# Tuning a minibinder against a bacterial CULT domain protein

The target is a bacterial CULT domain-containing protein, or possibly one domain of it: MEEKEHTIKQIYVDAELKEKVKVKTELQPDDWLCIACNKKITTDKERFEYNNQTEFQFINPGGFYFDLITFESADGCREIGEPTLEFTWFKGHSWSFAVCSRCSNHLGWKYVGKYSFYGLIKSRLIKGAALFN

The starting design is a 79-residue minibinder: GEYELLDASVAFDPRLGLRRFRFRFRFDGREYAVNAVVFPRGKAVLNLRFPDPEETEEEKEEAIEVAIEIFFEELAENQ

Predicted complex (target, then binder):
Amino acid sequence: MEEKEHTIKQIYVDAELKEKVKVKTELQPDDWLCIACNKKITTDKERFEYNNQTEFQFINPGGFYFDLITFESADGCREIGEPTLEFTWFKGHSWSFAVCSRCSNHLGWKYVGKYSFYGLIKSRLIKGAALFN
Amino acid sequence: GEYELLDASVAFDPRLGLRRFRFRFRFDGREYAVNAVVFPRGKAVLNLRFPDPEETEEEKEEAIEVAIEIFFEELAENQ
């Protein structure tokens, strides 16, 4: 017995004007969305293995914990700031802030070195499959 | 159209400053689910799950209109 795949559509509305703005993107269950504005950021097919891992747990100098997922590409992000090696979690890779290109929510970091990839904060993403749990 | 609201809830995410609405409704023999987020300056995104892969685009458009109607009612009740 096979479960059927659901279709998900995003409808953008203006809540103050009570108007539909547009009906757009079909989402897939394995898409990853910005938790703040639900823009599609990346998908599971873009997961990037660094040392045979795609998920990492780090603590920054201020003591804050981050659970990262690594992706080869994240088309829904834009990068801000000058890249730096300071406090990098991936040896030899400079980083810059990666934010949601629609709402600017901080989603993680873009890393550039031997490889080019994104480390995105799992708690700042939501998976399409998880929207209706 | 005529619909039956099955359940609804709203939660506030203090870390993001967002309200998230969730509801399920029955319409035209099908059961739909919505996850909506309302963010600053009055913008919102509704994620609507369609239960039937054979649903026509016309049927989907009708369900979308119903989902939006329900969302605005829920928003008005939970401001």
């Amino acid at each position: 017995m096979e479960e059927k795949e659901h279709t998900i559509k995003q409808i953008y509305v203006d809540a103050e004007l009570k108007e539909k703005v547009k009906v757009k993107t079909e989402l897939q269950p394995d898409d990853w969305l910005c938790i703040a504005c639900n823009k599609k950021i990346t998908t599971d097919k873009e997961r990037f293995e660094y040392n045979n891992q795609t998920e990492f747990q780090f603590i920054n100098p201020g003591g804050f914990y981050f659970d990262l997922i690594t992706f080869e590409s994240a088309d829904g992000c834009r990068e801000i700031g000058e890249p730096t090696l300071e406090f990098t979690w991936f040896k030899g890779h400079s980083w810059s802030f990666a934010v949601c290109s629609r709402c600017s929510n901080h989603l993680g970091w873009k890393y550039v070195g031997k490889y080019s990839f994104y480390g995105l904060i799992k708690s700042r993403l939501i998976k399409g499959a998880a929207l209706f749990n | 159209g005529e619909y039956e609201l099955l359940d609804a809830s709203v939660a506030f995410d203090p870390r993001l400053g967002l309200r998230r609405f969730r509801f399920r409704f029955r319409f035209d023999g099908r059961e739909y689910a919505v996850n909506a987020v309302v963010f600053p300056r009055g913008k919102a995104v509704l994620n609507l799950r369609f239960p039937d892969p054979e649903e026509t685009e016309e049927e989907k458009e009708e369900a979308i209109e119903v989902a939006i109607e329900i969302f605005f009612e829920e928003l008005a009740e939970n401001q």

All structures and binding changes here come from computer prediction, with nothing measured in the lab.

The binder's fourth strand pairs backbone to backbone with the target from Thr7 to Ala15. The binder's helix lies alongside, covering target Ile11, Val13 and Ala15, while its sheet reaches target Ala36, Cys37 and Phe132. Each round alters the current lead, the best design so far.

## Round 1: Positions 20 and 46

Binder arginine 20 changes to glutamine and leucine 46 to serine. The arginine hydrogen-bonds to target Ile35's backbone, and the leucine rests against target Ile11 and Val13.

Predicted affinity falls sharply, and the binder cannot be placed reliably. Serine may leave a hydrophobic patch uncovered, though either change could be responsible.

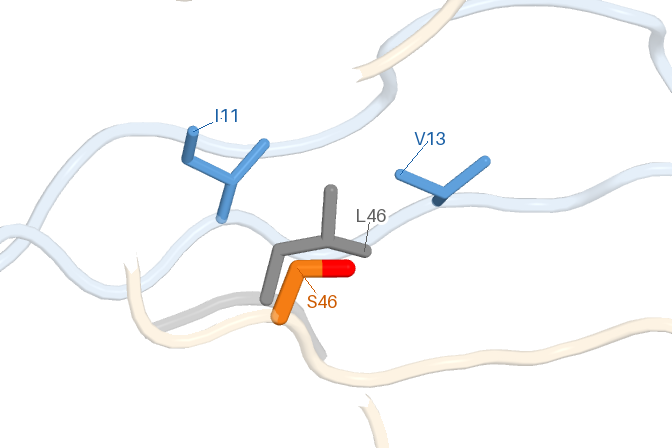
Leucine 46 to serine, with the old side chain gray, the new one orange, and target Ile11 and Val13 blue. These views use one predicted model apiece and draw its polar contacts as dashes; only those that persist from model to model count as bonds in the text.

## Round 2: Positions 33 and 75

Alanine 33, touching target Phe132, changes to leucine. Leucine 75, touching target Ala15, changes to proline.

The pair is predicted to weaken binding. Binder Leu33 still meets Phe132, but Pro75 loses Ala15. Proline lacks a backbone NH and may also unsettle the helix.

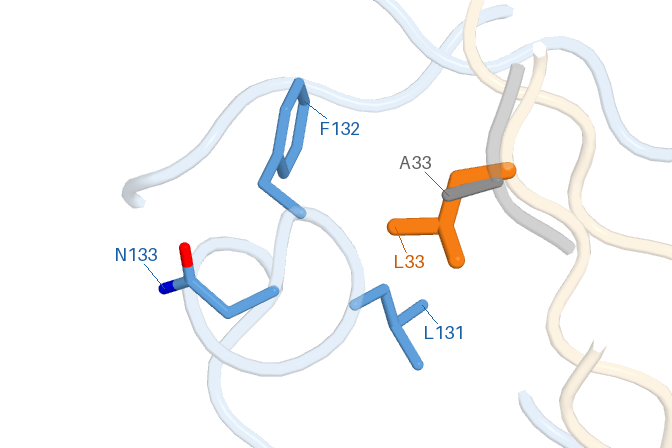
Alanine 33 to leucine, near target Leu131, Phe132 and Asn133.

## Round 3: Positions 46 and 50

Leucine 46 changes to tyrosine and phenylalanine 50 to serine. Both sit on the pairing strand, the leucine over target Ile11 and Val13, the phenylalanine over Thr7 and Lys9.

This design is predicted to bind far worse, and no dependable arrangement emerges. Crowding at 46, lost packing at 50, or both could explain it.

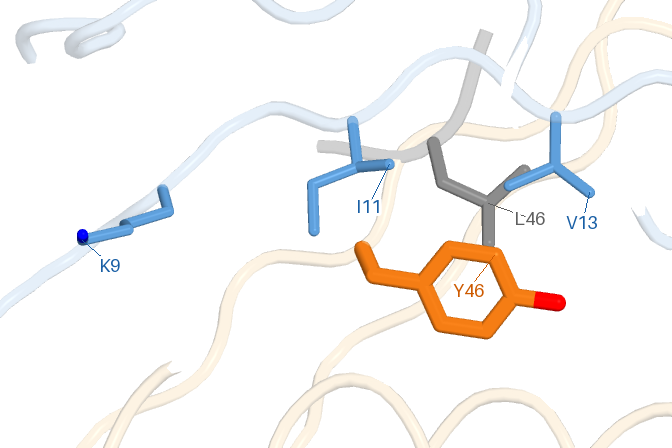
Leucine 46 to tyrosine, beside target Lys9, Ile11 and Val13.

## Round 4: Positions 42 and 76

Glycine 42, backbone-paired with target Ala15, changes to methionine. Alanine 76, a helix residue without a lasting target contact, changes to glutamine.

The result is predicted to be neutral, so the current lead stays. Binder Met42 keeps the pairing and leans on target Ala15 and Glu16, while Gln76 grazes target Lys18. These peripheral contacts seem to add little.

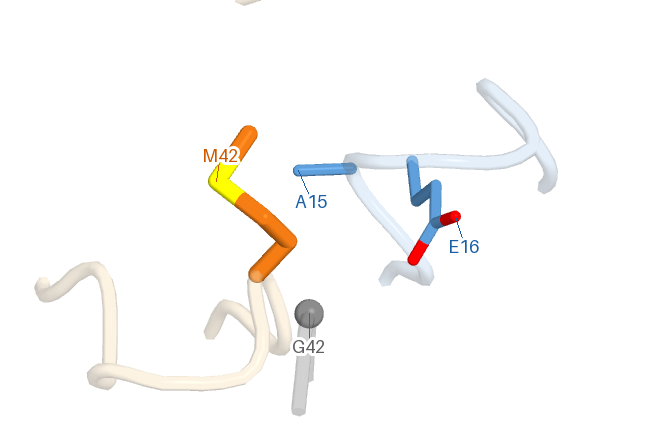
Glycine 42 to methionine, beside target Ala15 and Glu16.

## Round 5: Positions 16 and 49

Leucine 16, in a loop against target Ile35 and Ala36, changes to methionine. Arginine 49, lying against target His6, Ile8 and Phe132, changes to tyrosine.

Predicted affinity falls. Binder Met16 keeps its partners, while Tyr49 hydrogen-bonds to target His6 but loses Ile8, perhaps because a rigid ring fits poorly. Binder Leu18 and Arg20 also lose contacts.

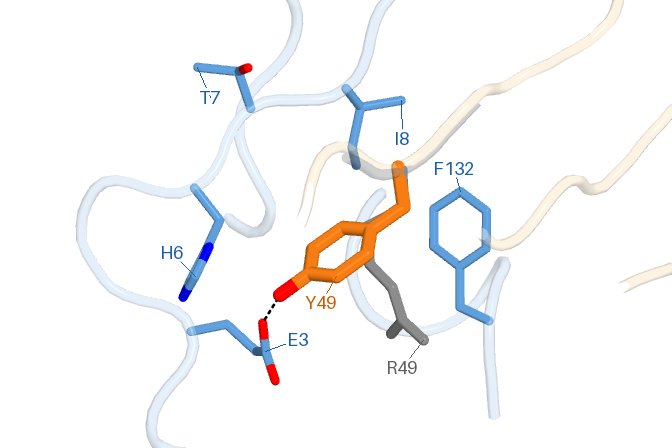
Arginine 49 to tyrosine, among target His6, Ile8 and Phe132.

## Round 6: Positions 44 and 64

Alanine 44, backbone-paired with target Val13, changes to serine. On the helix, isoleucine 64, touching target Ile11, changes to glutamate.

Predicted affinity holds steady, and neither change is kept. The small serine preserves the pairing. The glutamate still touches Ile11 and forms salt bridges with target Lys20 and Lys24, possibly offset by lost packing at target Ile35 and Ala36.

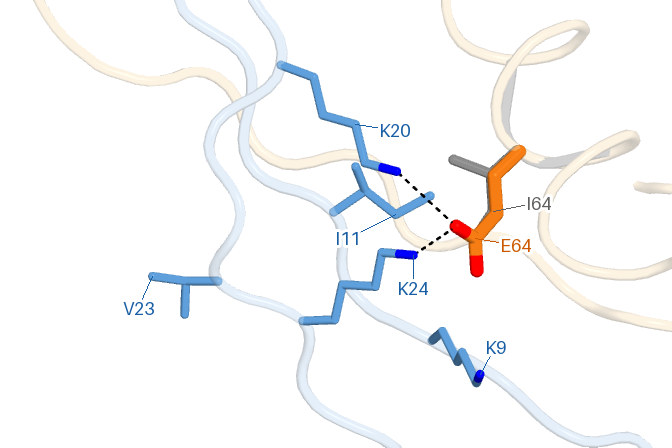
Isoleucine 64 to glutamate, near target Ile11, Lys20 and Lys24.

## Round 7: Positions 60 and 72

Two helix residues change: lysine 60 to glutamate and phenylalanine 72 to glutamate. The lysine only brushes target Thr7, Lys9 and Glu26, while the ring contacts target Val13 and Lys18.

The pair is predicted to be neutral and is set aside. Binder Glu60 forms a salt bridge with target Lys9, and Glu72 with target Lys20. These may just compensate for the missing ring.

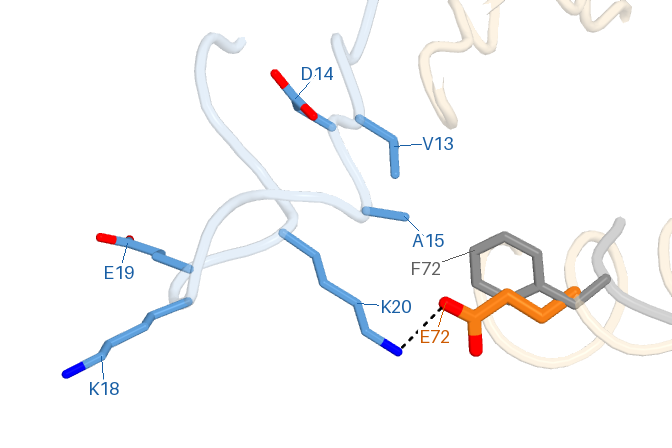
Phenylalanine 72 to glutamate, near target Val13, Lys18 and Lys20.

## Round 8: Positions 47 and 61

Asparagine 47, which hydrogen-bonds to target Gln10 and Asn38 from the pairing strand, changes to glutamate. Glutamate 61, salt-bridged from the helix to target Lys20, changes to glutamine.

This is predicted to be strongly deleterious, leaving the binder's placement uncertain. An amide both donates and accepts hydrogen bonds, whereas a carboxylate only accepts, so position 47 is a plausible cause. The lost salt bridge could also matter.

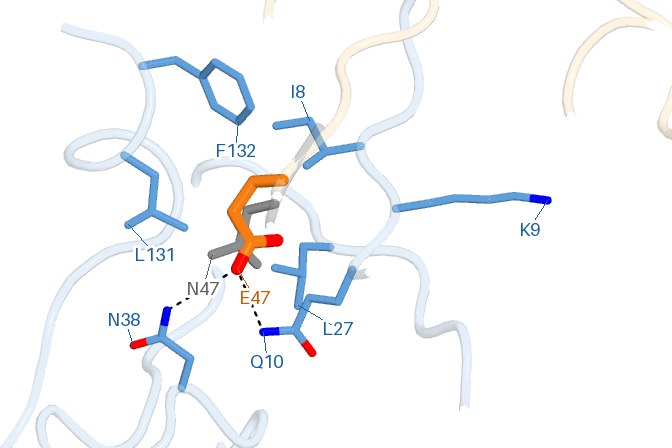
Asparagine 47 to glutamate, among target Gln10, Asn38 and Leu131.

## Round 9: Positions 42 and 44

Glycine 42 changes to tyrosine and alanine 44 to isoleucine. The original backbones pair with target Ala15 and Val13, respectively.

The design is predicted to bind worse. Binder Tyr42 loses its pairing. Ile44 presses against Val13 and Ala15, but binder Leu48, Ile68 and Phe71 lose hydrophobic contacts, suggesting that added bulk displaces its neighbors.

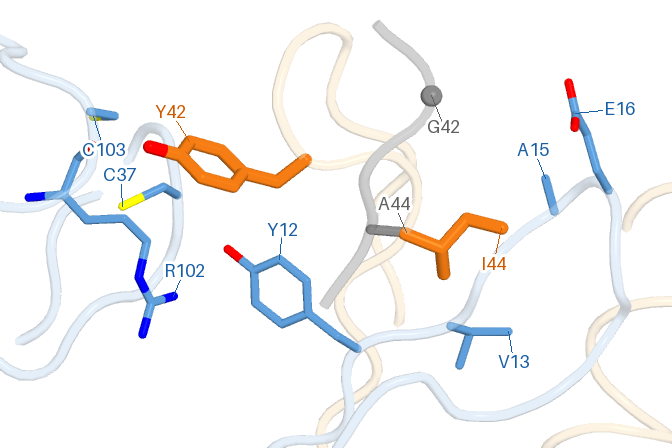
Alanine 44 to isoleucine and glycine 42 to tyrosine, near target Val13, Ala15 and Arg102.

## Round 10: Positions 44 and 61

Alanine 44, opposite target Val13, changes to proline. Glutamate 61, the partner of target Lys20, changes to arginine.

These changes are predicted to weaken binding. The proline keeps a backbone bond to Val13, but binder Gly42 loses its own to target Ala15, and the arginine finds no stable partner. Strand distortion and charge reversal may both contribute.

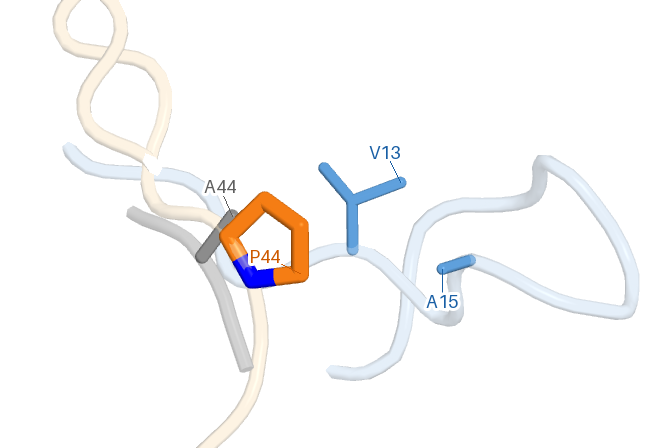
Alanine 44 to proline, beside target Val13 and Ala15.

## Round 11: Positions 20 and 49

Arginine 20, bonded to target Ile35's backbone, changes to tyrosine. Arginine 49, against target His6, Ile8 and Phe132, changes to leucine.

Predicted affinity rises, and this becomes the current lead. Binder Tyr20 rests on target Ala36 and hydrogen-bonds to its backbone. Leu49 keeps the arginine's partners without bringing charge to a largely nonpolar patch. Either change could supply the gain.

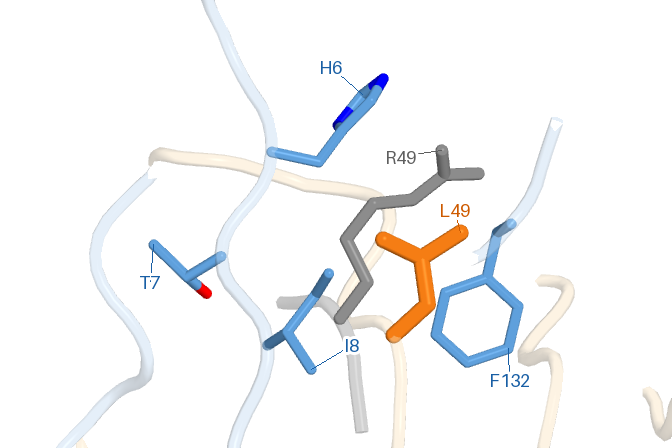
Arginine 49 to leucine, among target His6, Ile8 and Phe132.

## Round 12: Positions 48 and 72

Leucine 48, backbone-paired with target Lys9 and touching Ile11, changes to methionine. Phenylalanine 72, now against target Val13, Ala15, Lys18 and Glu19, changes to tyrosine.

The pair is predicted to be beneficial, and both carry forward. Binder Met48 keeps the same contacts. Tyr72 stays on Ala15 and Lys18 and hydrogen-bonds to target Asp14's backbone. That bond is a plausible contributor, though neither change is tested alone.

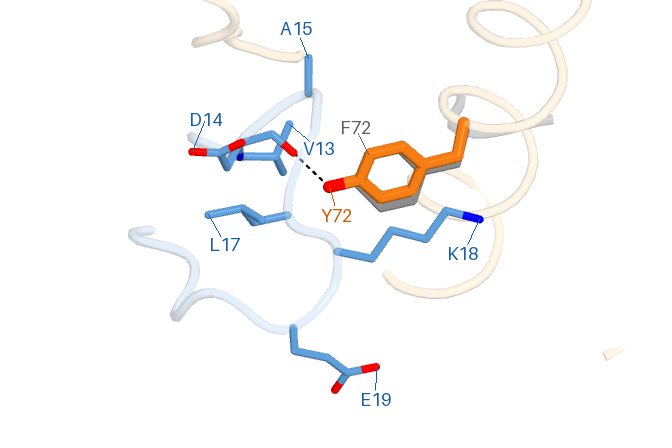
Phenylalanine 72 to tyrosine, near target Asp14, Ala15 and Lys18.

## Round 13: Positions 44 and 49

Alanine 44, paired with target Val13, changes to tyrosine. Leucine 49, on target His6, Ile8 and Phe132, changes to valine.

Predicted affinity falls steeply. The new ring contacts Val13, but the valine misses Ile8, and binder Tyr20 loses its hydrogen bond. One side chain may be too large and the other too short.

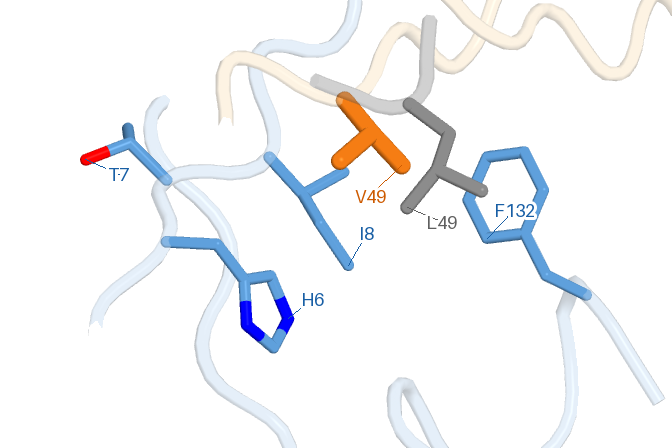
Leucine 49 to valine, among target His6, Ile8 and Phe132.

## Round 14: Positions 31 and 41

Glutamate 31, on the third strand, changes to threonine, and arginine 41, in a loop, to aspartate. Neither original residue contacts the target consistently.

This design is predicted to bind better and becomes the current lead. Binder Thr31 still has no regular partner, while Asp41 forms a salt bridge with target Arg102. Complementary charge is the likelier explanation, though an indirect effect of Thr31 remains possible.

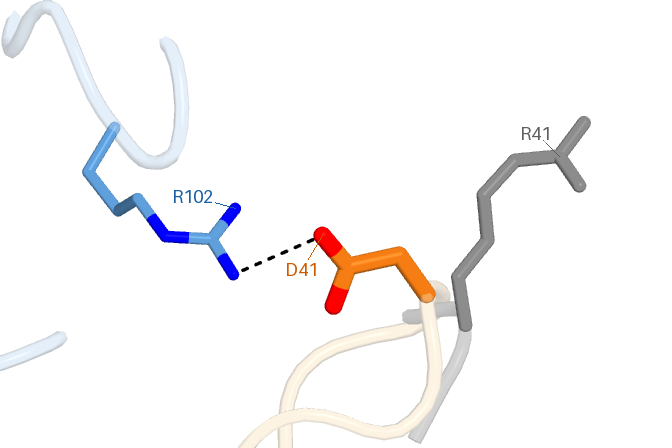
Arginine 41 to aspartate, beside target Arg102.

## Round 15: Positions 43 and 65

Lysine 43, salt-bridged from the pairing strand to target Asp14, changes to aspartate. Glutamate 65, which skims target Lys22 from the helix, changes to tyrosine.

Predicted affinity is about unchanged, and the current lead stands. Binder Asp43 sits near the like-charged Asp14 but bridges to Lys22, effects that may cancel. The tyrosine makes no persistent contact.

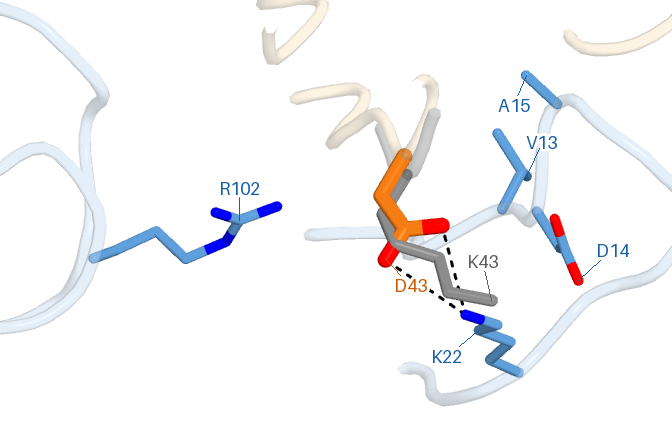
Lysine 43 to aspartate, near target Asp14 and Lys22.

## Round 16: Positions 46 and 57

Leucine 46, on target Ile11, changes to phenylalanine. Glutamate 57, salt-bridged from the helix to target Lys9, changes to lysine.

The pair is predicted to be deleterious. Binder Phe46 reaches target Val13, but binder Phe71 loses that contact, and the bridge to Lys9 disappears. Crowding and charge reversal are both possible causes.

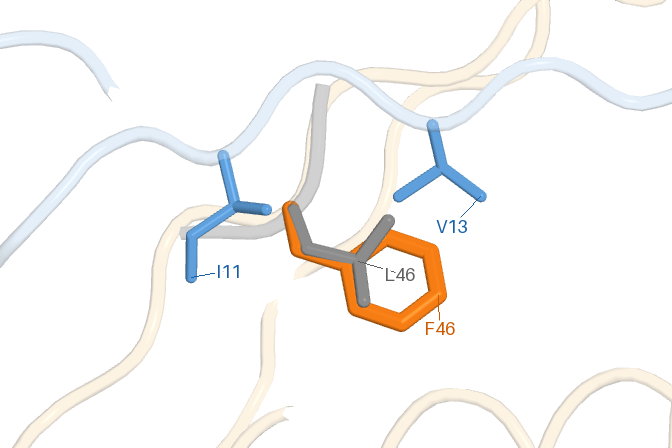
Leucine 46 to phenylalanine, beside target Ile11 and Val13.

## What this target wants

The best design comes from round 14 and is predicted to bind far better than the start: GEYELLDASVAFDPRLGLRYFRFRFRFDGRTYAVNAVVFPDGKAVLNMLFPDPEETEEEKEEAIEVAIEIFYEELAENQ

It carries Tyr20, Thr31, Asp41, Met48, Leu49 and Tyr72.

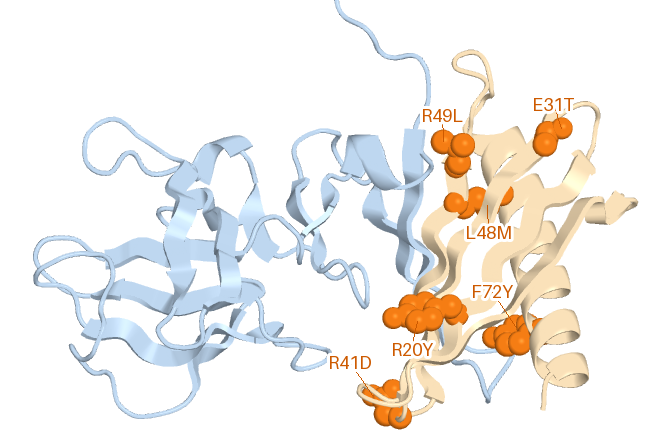
The final complex, with the target pale blue, the binder pale orange and the changed side chains as orange spheres.

Because changes came in pairs, preferences at single positions are inferences. The predictions favor an intact pairing strand from binder positions 42 to 50: a small residue at 44, leucine at 46, a hydrogen-bonding amide at 47, and hydrophobic side chains at 48 to 50. At 49, leucine reaches target Ile8 where valine and tyrosine do not.

Around that strand, they favor tyrosines at binder positions 20 and 72, which combine packing with hydrogen bonds to the target backbone. They also favor acidic residues at 41, 57 and 61, facing target Arg102, Lys9 and Lys24.

They disfavor bulk or proline at binder position 44, serine or aromatic rings at 46, proline at 75, and positive charges facing the target's lysines. Extra salt bridges bring no predicted gain in the rounds where packing is lost along the way.